# Mutating a nanobody against a SprT-like protein

The surface this nanobody comes to cover spans helices, strands and a loop of a SprT-like domain-containing protein from Capnocytophaga canimorsus. All structures and outcomes here are computed predictions, and none has been checked by experiment.

Target sequence: MKDTFFIRLLNDVLKRDKLEKHLKKVIAYTFEQMEKYEVDYTLFFTKSRRYKGCCFGATKKIALVLTYGRSNFYYNLADVKNTILHEIAHAVVGVRYGHRKEWQDKAREMGVTWTKKYRR

Starting nanobody: QVQLVESGGGLVQAGGSLRLACIASGRILVFGLMAWFRQAPGKEREFVAAIMLVIDKTYYGESVKGRFTISRDNAKNTVYLQMNRLKPEDTAVYFCAAGPAFTRRYPREESYDFWGQGTQVTVSS

This is the structural model for those sequences.
């Protein structure tokens, strides 16, 4: 990811009061859930056209997409919260299980919803 | 690329105060976590303080809590460390560091991607 693009994206977010307040809620929620589930991961923000979030087990990082334009990811707090819990479930059970039964059981216990069909 | 430059170090008497500044430069504004670390001669680098810029949350090492204050000036793209009631054991090179938006691992050096060159603080008895 290029520094120039990321700088512009972050500057746009920080200049918009509604987006700044949204970002604060997202970070606070993530911290709260990481405490609850005892996940010692780093949250960082990134850009993606395909993913809302990602969990990197080897580096213990959770990426959350900082989307600009029309994704409205930050405007739909329920979707953001669900995405955060989805990634925390990966951290809890281990990323090597992907979306198999181990993840699905934990995710369901945590209240994560998903529409994609995953194999058992 | 983010470049970090520390200033404000020097010699001070025990019980005195000193304010360090960390000026970020380059195209990237500090958007996540800024921290101060210190390293005394013959010792490992130690976490001092951190500020989570987006949510304005601060964190302190136990040995400095209540005496040191981390703060920021967004207009100057600068983070400060106000050090009060200084003790000889505060003598160290102080480093500014910058990292991701949030981590529970804020006391760990590995959480930070950019580092300054350091500024010497010497507290005489």
């Amino acid at each position: 990811m290029k520094d120039t693009f990321f700088i512009r994206l972050l500057n746009d977010v920080l200049k918009r009061d509604k987006l700044e307040k949204h970002l604060k809620k997202v970070i606070a929620y993530t911290f709260e859930q990481m405490e609850k589930y005892e996940v010692d991961y780093t949250l960082f923000f990134t850009k993606s056209r395909r993913y809302k979030g990602c969990c990197f087990g080897a580096t213990k990082k959770i990426a959350l997409v900082l989307t600009y334009g029309r994704s409205n990811f930050y405007y739909n707090l329920a979707d953001v919260k669900n995405t955060i819990l989805h990634e925390i479930a990966h951290a809890v059970v281990g990323v090597r299980y992907g979306h198999r039964k181990e993840w699905q059981d934990k995710a369901r216990e945590m209240g994560v919803t998903w529409t994609k069909k995953y194999r058992r | 690329q983010v470049q970090l430059v520390e200033s404000g170090g020097g010699l001070v008497q025990a019980g005195g105060s000193l304010r360090l500044a960390c000026i970020a430069s380059g195209r990237i504004l500090v958007f996540g976590l800024m921290a101060w670390f210190r390293q005394a001669p013959g010792k490992e680098r130690e976490f001092v303080a951190a500020i989570m810029l987006v949510i304005d949350k601060t964190y302190y090492g136990e040995s400095v809590k209540g005496r040191f204050t981390i703060s920021r000036d967004n207009a100057k793209n600068t983070v400060y460390l106000q050090m009060n009631r200084l003790k000889p054991e505060d003598t160290a090179v102080y480093f500014c560091a910058a990292g991701p938006a949030f981590t529970r691992r804020y006391p760990r050096e590995e959480s930070y991607d950019f580092w300054g060159q350091g500024t010497q603080v010497t507290v005489s008895s």

Numbering runs sequentially along each chain, with no antibody scheme. Each trial mutates the parent, meaning the best design so far.

## Trial 1: P100Y

Binder Pro100 lies in CDR3, the third binding loop. Its contacts are unknown, since the starting design cannot be placed reliably. Imagine changing only this residue to tyrosine: how would affinity compare?

Result: Predicted affinity is far higher, and P100Y is carried forward. Tyr100 rests against target Asp3 and Ile7. A longer side chain, release from proline's backbone constraint, or both may explain the gain.

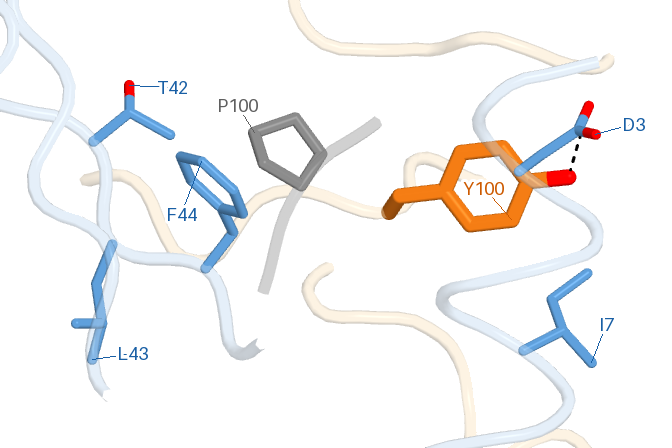
P100Y near target Asp3 and Ile7, with the old side chain gray, the new one orange and target residues blue. Dashes in these pictures mark polar contacts in a single prediction; the text follows the consensus of the predictions, so the two can differ.

## Trial 2: R104W

In CDR3, Arg104 lies against target Phe31 and hydrogen-bonds to the backbone of target Val39. Does binding survive R104W intact?

Result: No, it is predicted to weaken. Tryptophan touches target Phe31, Met34 and Glu35, but the hydrogen bond disappears, as do CDR1 contacts with target Asn11 and Leu14. Extra bulk apparently cannot replace arginine's polar anchor.

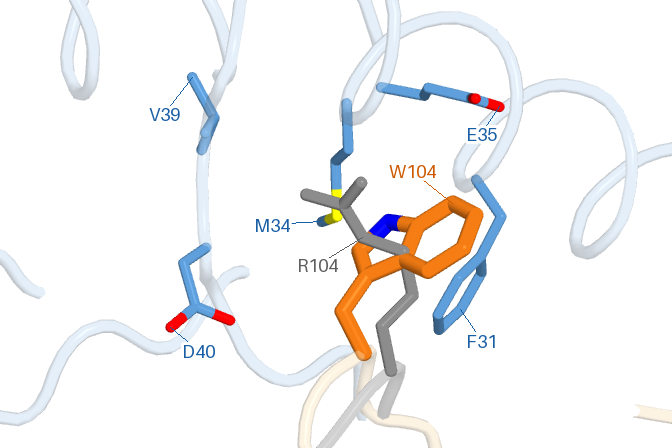
R104W beside target Phe31, Met34, Glu35 and Val39.

## Trial 3: I55V

Ile55 in CDR2 contacts target Lys24 and Ile27. Does the valine variant bind more tightly than the parent?

Result: No, about as tightly in the model, so the parent stays. Valine keeps both contacts, suggesting that isoleucine's extra carbon is dispensable.

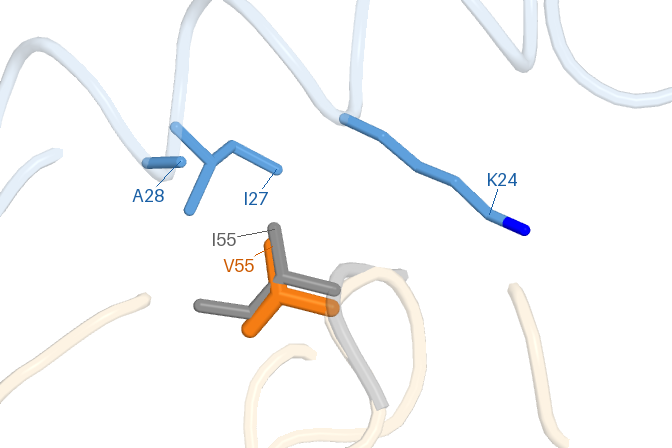
I55V beside target Lys24, Ile27 and Ala28.

## Trial 4: R105D

Arg105 in CDR3 holds target Asp40 through a salt bridge and a hydrogen bond to its backbone. Does binding get better or worse with aspartate?

Result: Worse, the prediction says. Asp105 finds no lasting partner, probably because it is short and shares the negative charge of target Asp40.

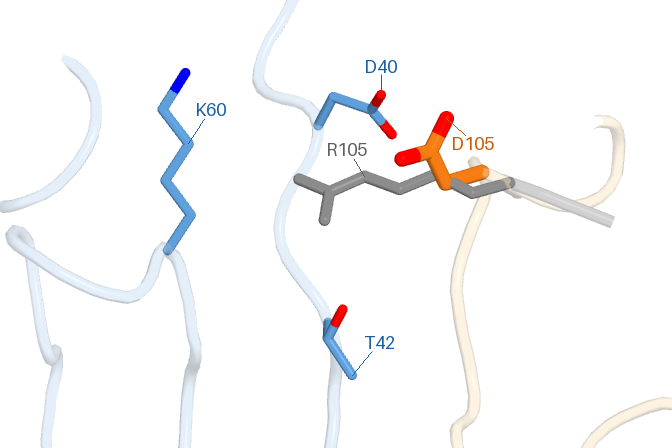
R105D with target Asp40, Thr42 and Lys60.

## Trial 5: L29Y

Leu29 in CDR1 only grazes target Leu14 and Glu20. Does L29Y bring about stronger binding?

Result: No, modelled binding weakens. Tyrosine makes no stable contact and the nanobody shifts, separating binder Val30 from target Ile7 and Asn11. Leucine may help shape the loop despite touching so little.

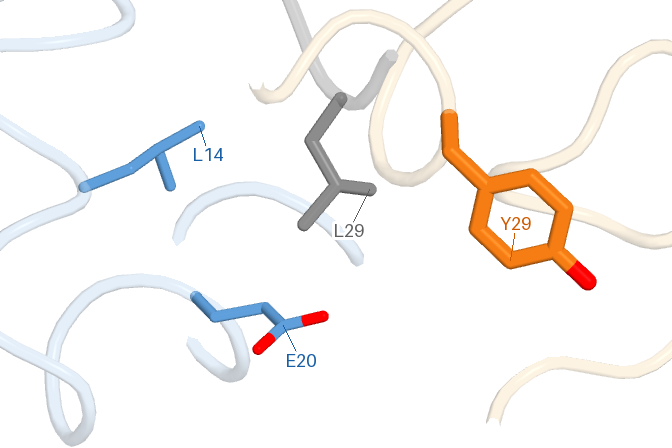
L29Y with target Leu14 and Glu20.

## Trial 6: F102I

Phe102 in CDR3 nestles among target Ile27, Phe31, Leu43 and Phe45, and its backbone hydrogen-bonds to that of Leu43. With isoleucine here, how would affinity compare?

Result: Computed affinity is lower than the parent's. The backbone bond persists, but packing against target Leu43 and Phe45 is lost. Isoleucine seems too small to span this hydrophobic patch.

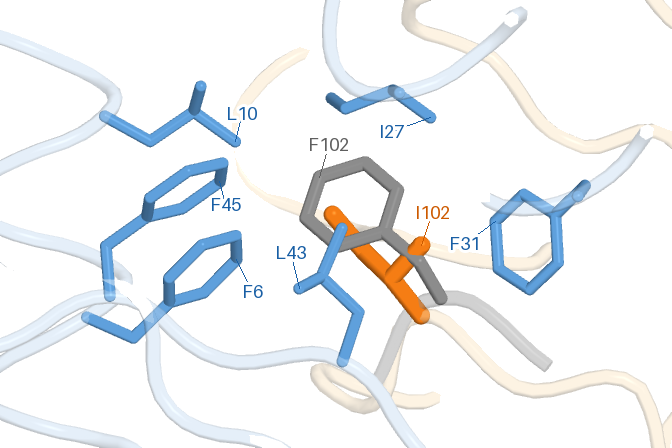
F102I among target Ile27, Phe31, Leu43 and Phe45.

## Trial 7: I55P

Binder Ile55 still leans on the target helix at Lys24 and Ile27. Does binding come through a proline substitution intact?

Result: No, it is expected to weaken. Pro55 merely brushes target Ile27. Its ring likely offers less reach than isoleucine or valine and may strain CDR2.

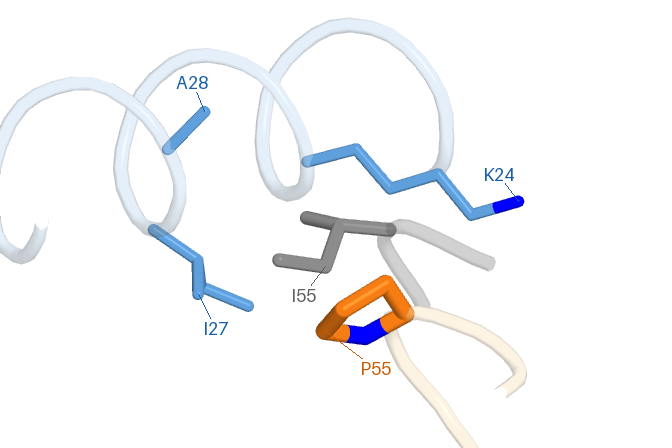
I55P beside target Lys24, Ile27 and Ala28.

## Trial 8: A101G

Ala101 in CDR3 lightly contacts target Thr42 and Leu43. Does the glycine variant bind more tightly?

Result: No, predicted binding is about equal, and alanine stays. Glycine skims the same strand, so the methyl group appears to contribute little.

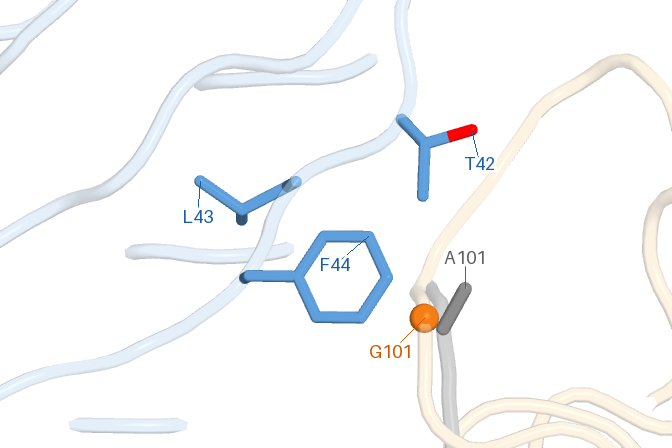
A101G along target Thr42, Leu43 and Phe44.

## Trial 9: R104Y

Binder Arg104 reaches both target Phe31 and the backbone of target Val39. Is binding better or worse with tyrosine?

Result: Worse, according to the model. Tyrosine meets target Phe31, Glu35 and Asp40 but, like tryptophan, loses the hydrogen bond. This suggests that arginine's flexible reach and charged tip matter.

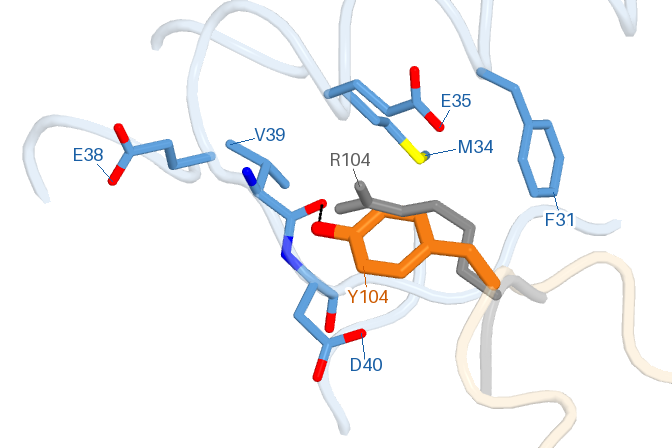
R104Y with target Phe31, Glu35, Val39 and Asp40.

## Trial 10: F102G

Binder Phe102 bridges the target's helical Ile27 and Phe31 and its strand residues Leu43 and Phe45. Does replacing it with glycine strengthen binding?

Result: No, predicted binding weakens. The nanobody repositions, leaving Gly102 with glancing contacts and no backbone bond to target Leu43. The ring probably anchors the parent's orientation.

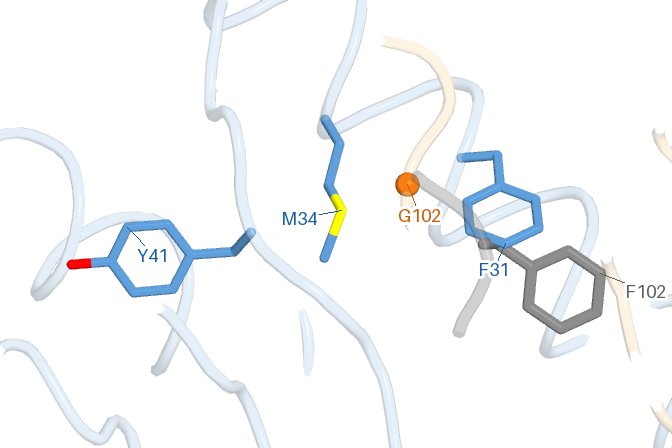
F102G near target Phe31, Met34 and Tyr41, with the old binder superimposed on the new pose.

## Trial 11: Y100I

Binder Tyr100 sits against target Asp3 and Ile7. Picture isoleucine in its place: how would affinity compare?

Result: Predicted affinity is roughly unchanged, and tyrosine stays. Isoleucine contacts target Phe6 and Ile7, so an aromatic ring seems unnecessary here.

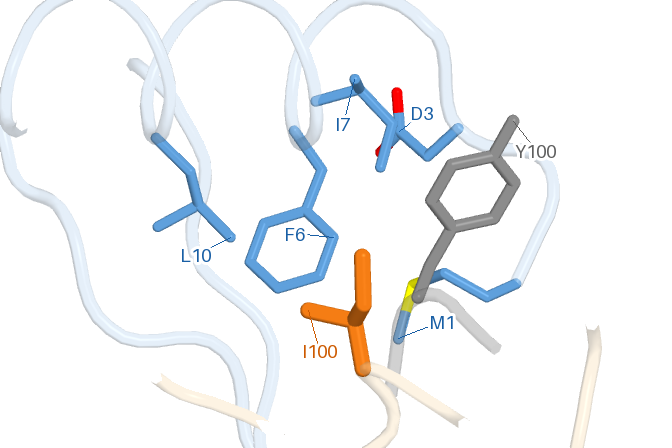
Y100I beside target Asp3, Phe6 and Ile7.

## Trial 12: M52N

Met52 in CDR2 presses against target Phe31. Does binding survive M52N intact?

Result: No, it weakens in the model. Asparagine scarcely reaches the ring, and the nanobody moves, shedding CDR1 and CDR2 contacts. A short polar amide is probably a poor match for this nonpolar surface.

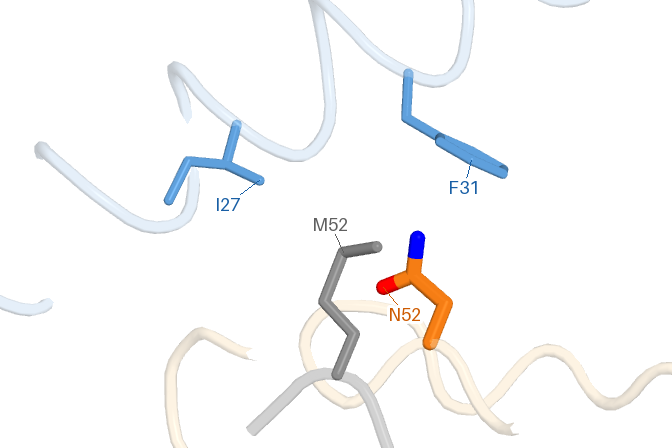
M52N with target Ile27 and Phe31.

## Trial 13: A101E

Binder Ala101 has only faint contact with target Thr42 and Leu43. Does glutamate make binding worse or better?

Result: Better, by prediction, and A101E joins the parent. Glu101 lies against target Thr42 and forms a salt bridge with target Lys61. Its length and charge likely engage a partner beyond the reach of alanine or glycine.

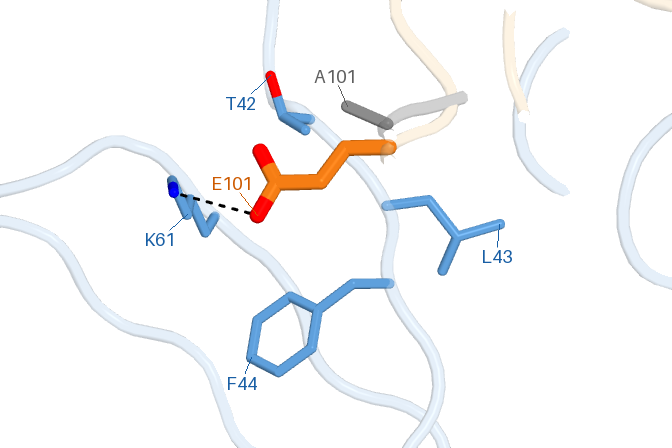
A101E with target Thr42, Phe44 and Lys61.

## Trial 14: Y100K

In this parent, Tyr100 touches target Lys2, Asp3 and Ile7 and hydrogen-bonds to the Asp3 backbone. Does the lysine variant bind more tightly?

Result: No, computed binding is about the same, so tyrosine remains. Lysine forms a salt bridge with target Asp3, which may offset the contacts it gives up.

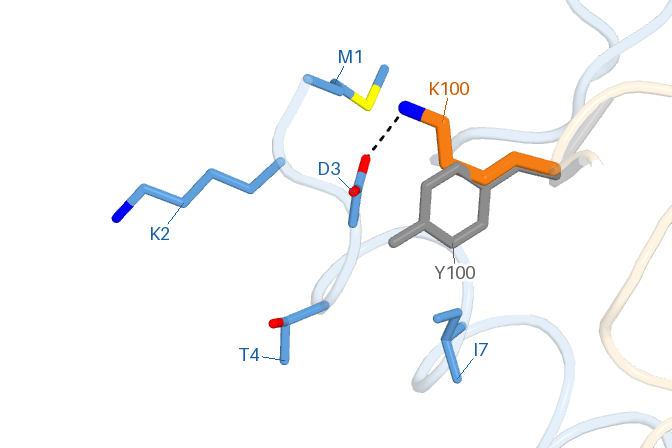
Y100K beside target Lys2, Asp3 and Ile7.

## Trial 15: E101G and F102Y

Binder Glu101 pairs with target Lys61, while binder Phe102 occupies the hydrophobic patch, now including target Leu10. Do E101G and F102Y together bring about stronger binding?

Result: No, predicted binding roughly matches the parent, which is retained. The salt bridge vanishes, Tyr102 keeps most ring contacts and the backbone bond, and binder Arg105 gains a hydrogen bond to target Thr42. Gains and losses may cancel, but the two mutations' effects cannot be separated.

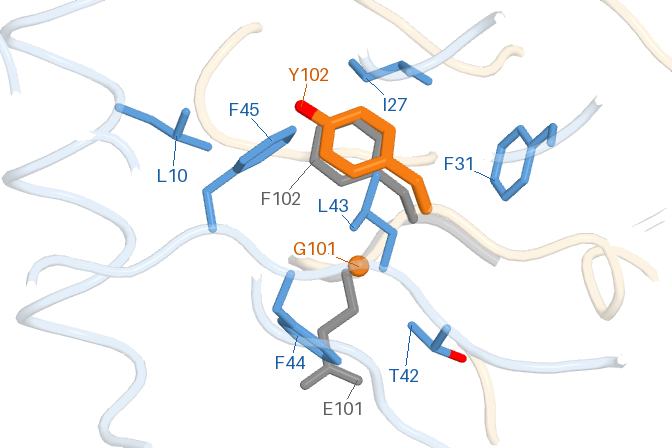
E101G and F102Y with target Ile27, Phe31, Thr42, Leu43 and Phe45.

## Trial 16: V30G and F114Y

Val30 in CDR1 contacts target Ile7 and Asn11, while Phe114 in CDR3 has no consistent target partner. Imagine making both mutations: how would affinity compare?

Result: Predicted affinity is higher, and both are kept. The backbones of binder Gly30 and Arg27 hydrogen-bond to target Asn11, while binder Tyr114 and Phe31 meet target Ile7. Glycine may let CDR1 settle closer and tyrosine may add packing, but neither can be credited alone.

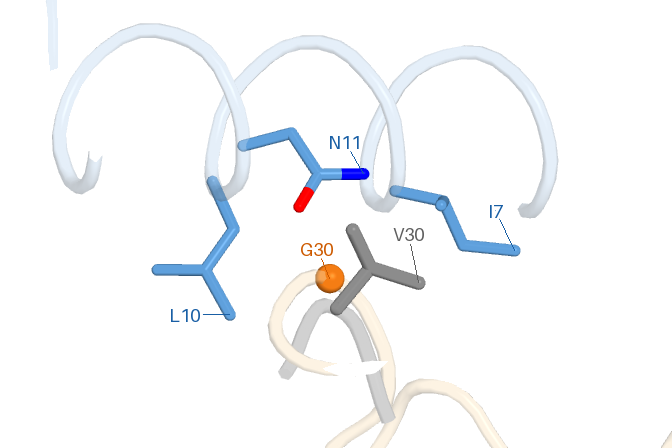
V30G beside target Ile7, Leu10 and Asn11.

## The final design

The best design carries V30G, P100Y, A101E and F114Y. It is predicted to bind far better than the start, with moderate confidence in the modelled interface.

Final sequence: QVQLVESGGGLVQAGGSLRLACIASGRILGFGLMAWFRQAPGKEREFVAAIMLVIDKTYYGESVKGRFTISRDNAKNTVYLQMNRLKPEDTAVYFCAAGYEFTRRYPREESYDYWGQGTQVTVSS

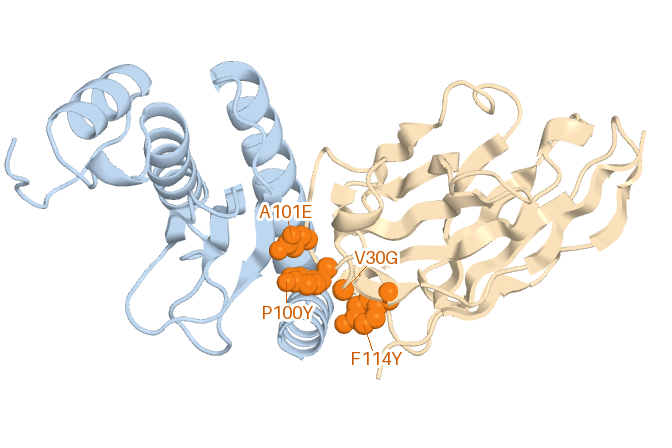
The final complex, with the target pale blue, the binder pale orange and side chains that differ from the start as orange spheres.

## What this target wants from a binder

The predictions favor an aromatic ring at binder position 102, spanning target Ile27, Phe31, Leu43 and Phe45. Nonpolar CDR2 side chains support it: methionine at 52 and isoleucine or valine at 55.

Around that core, they favor arginines at binder 104 and 105, facing target Val39 and Asp40, and glutamate over alanine at binder 101, facing target Lys61. Along the target's first helix, binder position 100 accepts tyrosine, isoleucine or lysine, and binder Gly30 and Tyr114 are favored as a pair.

In the binder, the predictions argue against proline at 55 or 100, smaller side chains at 102, asparagine at 52, tryptophan or tyrosine at 104, aspartate at 105 and tyrosine at 29.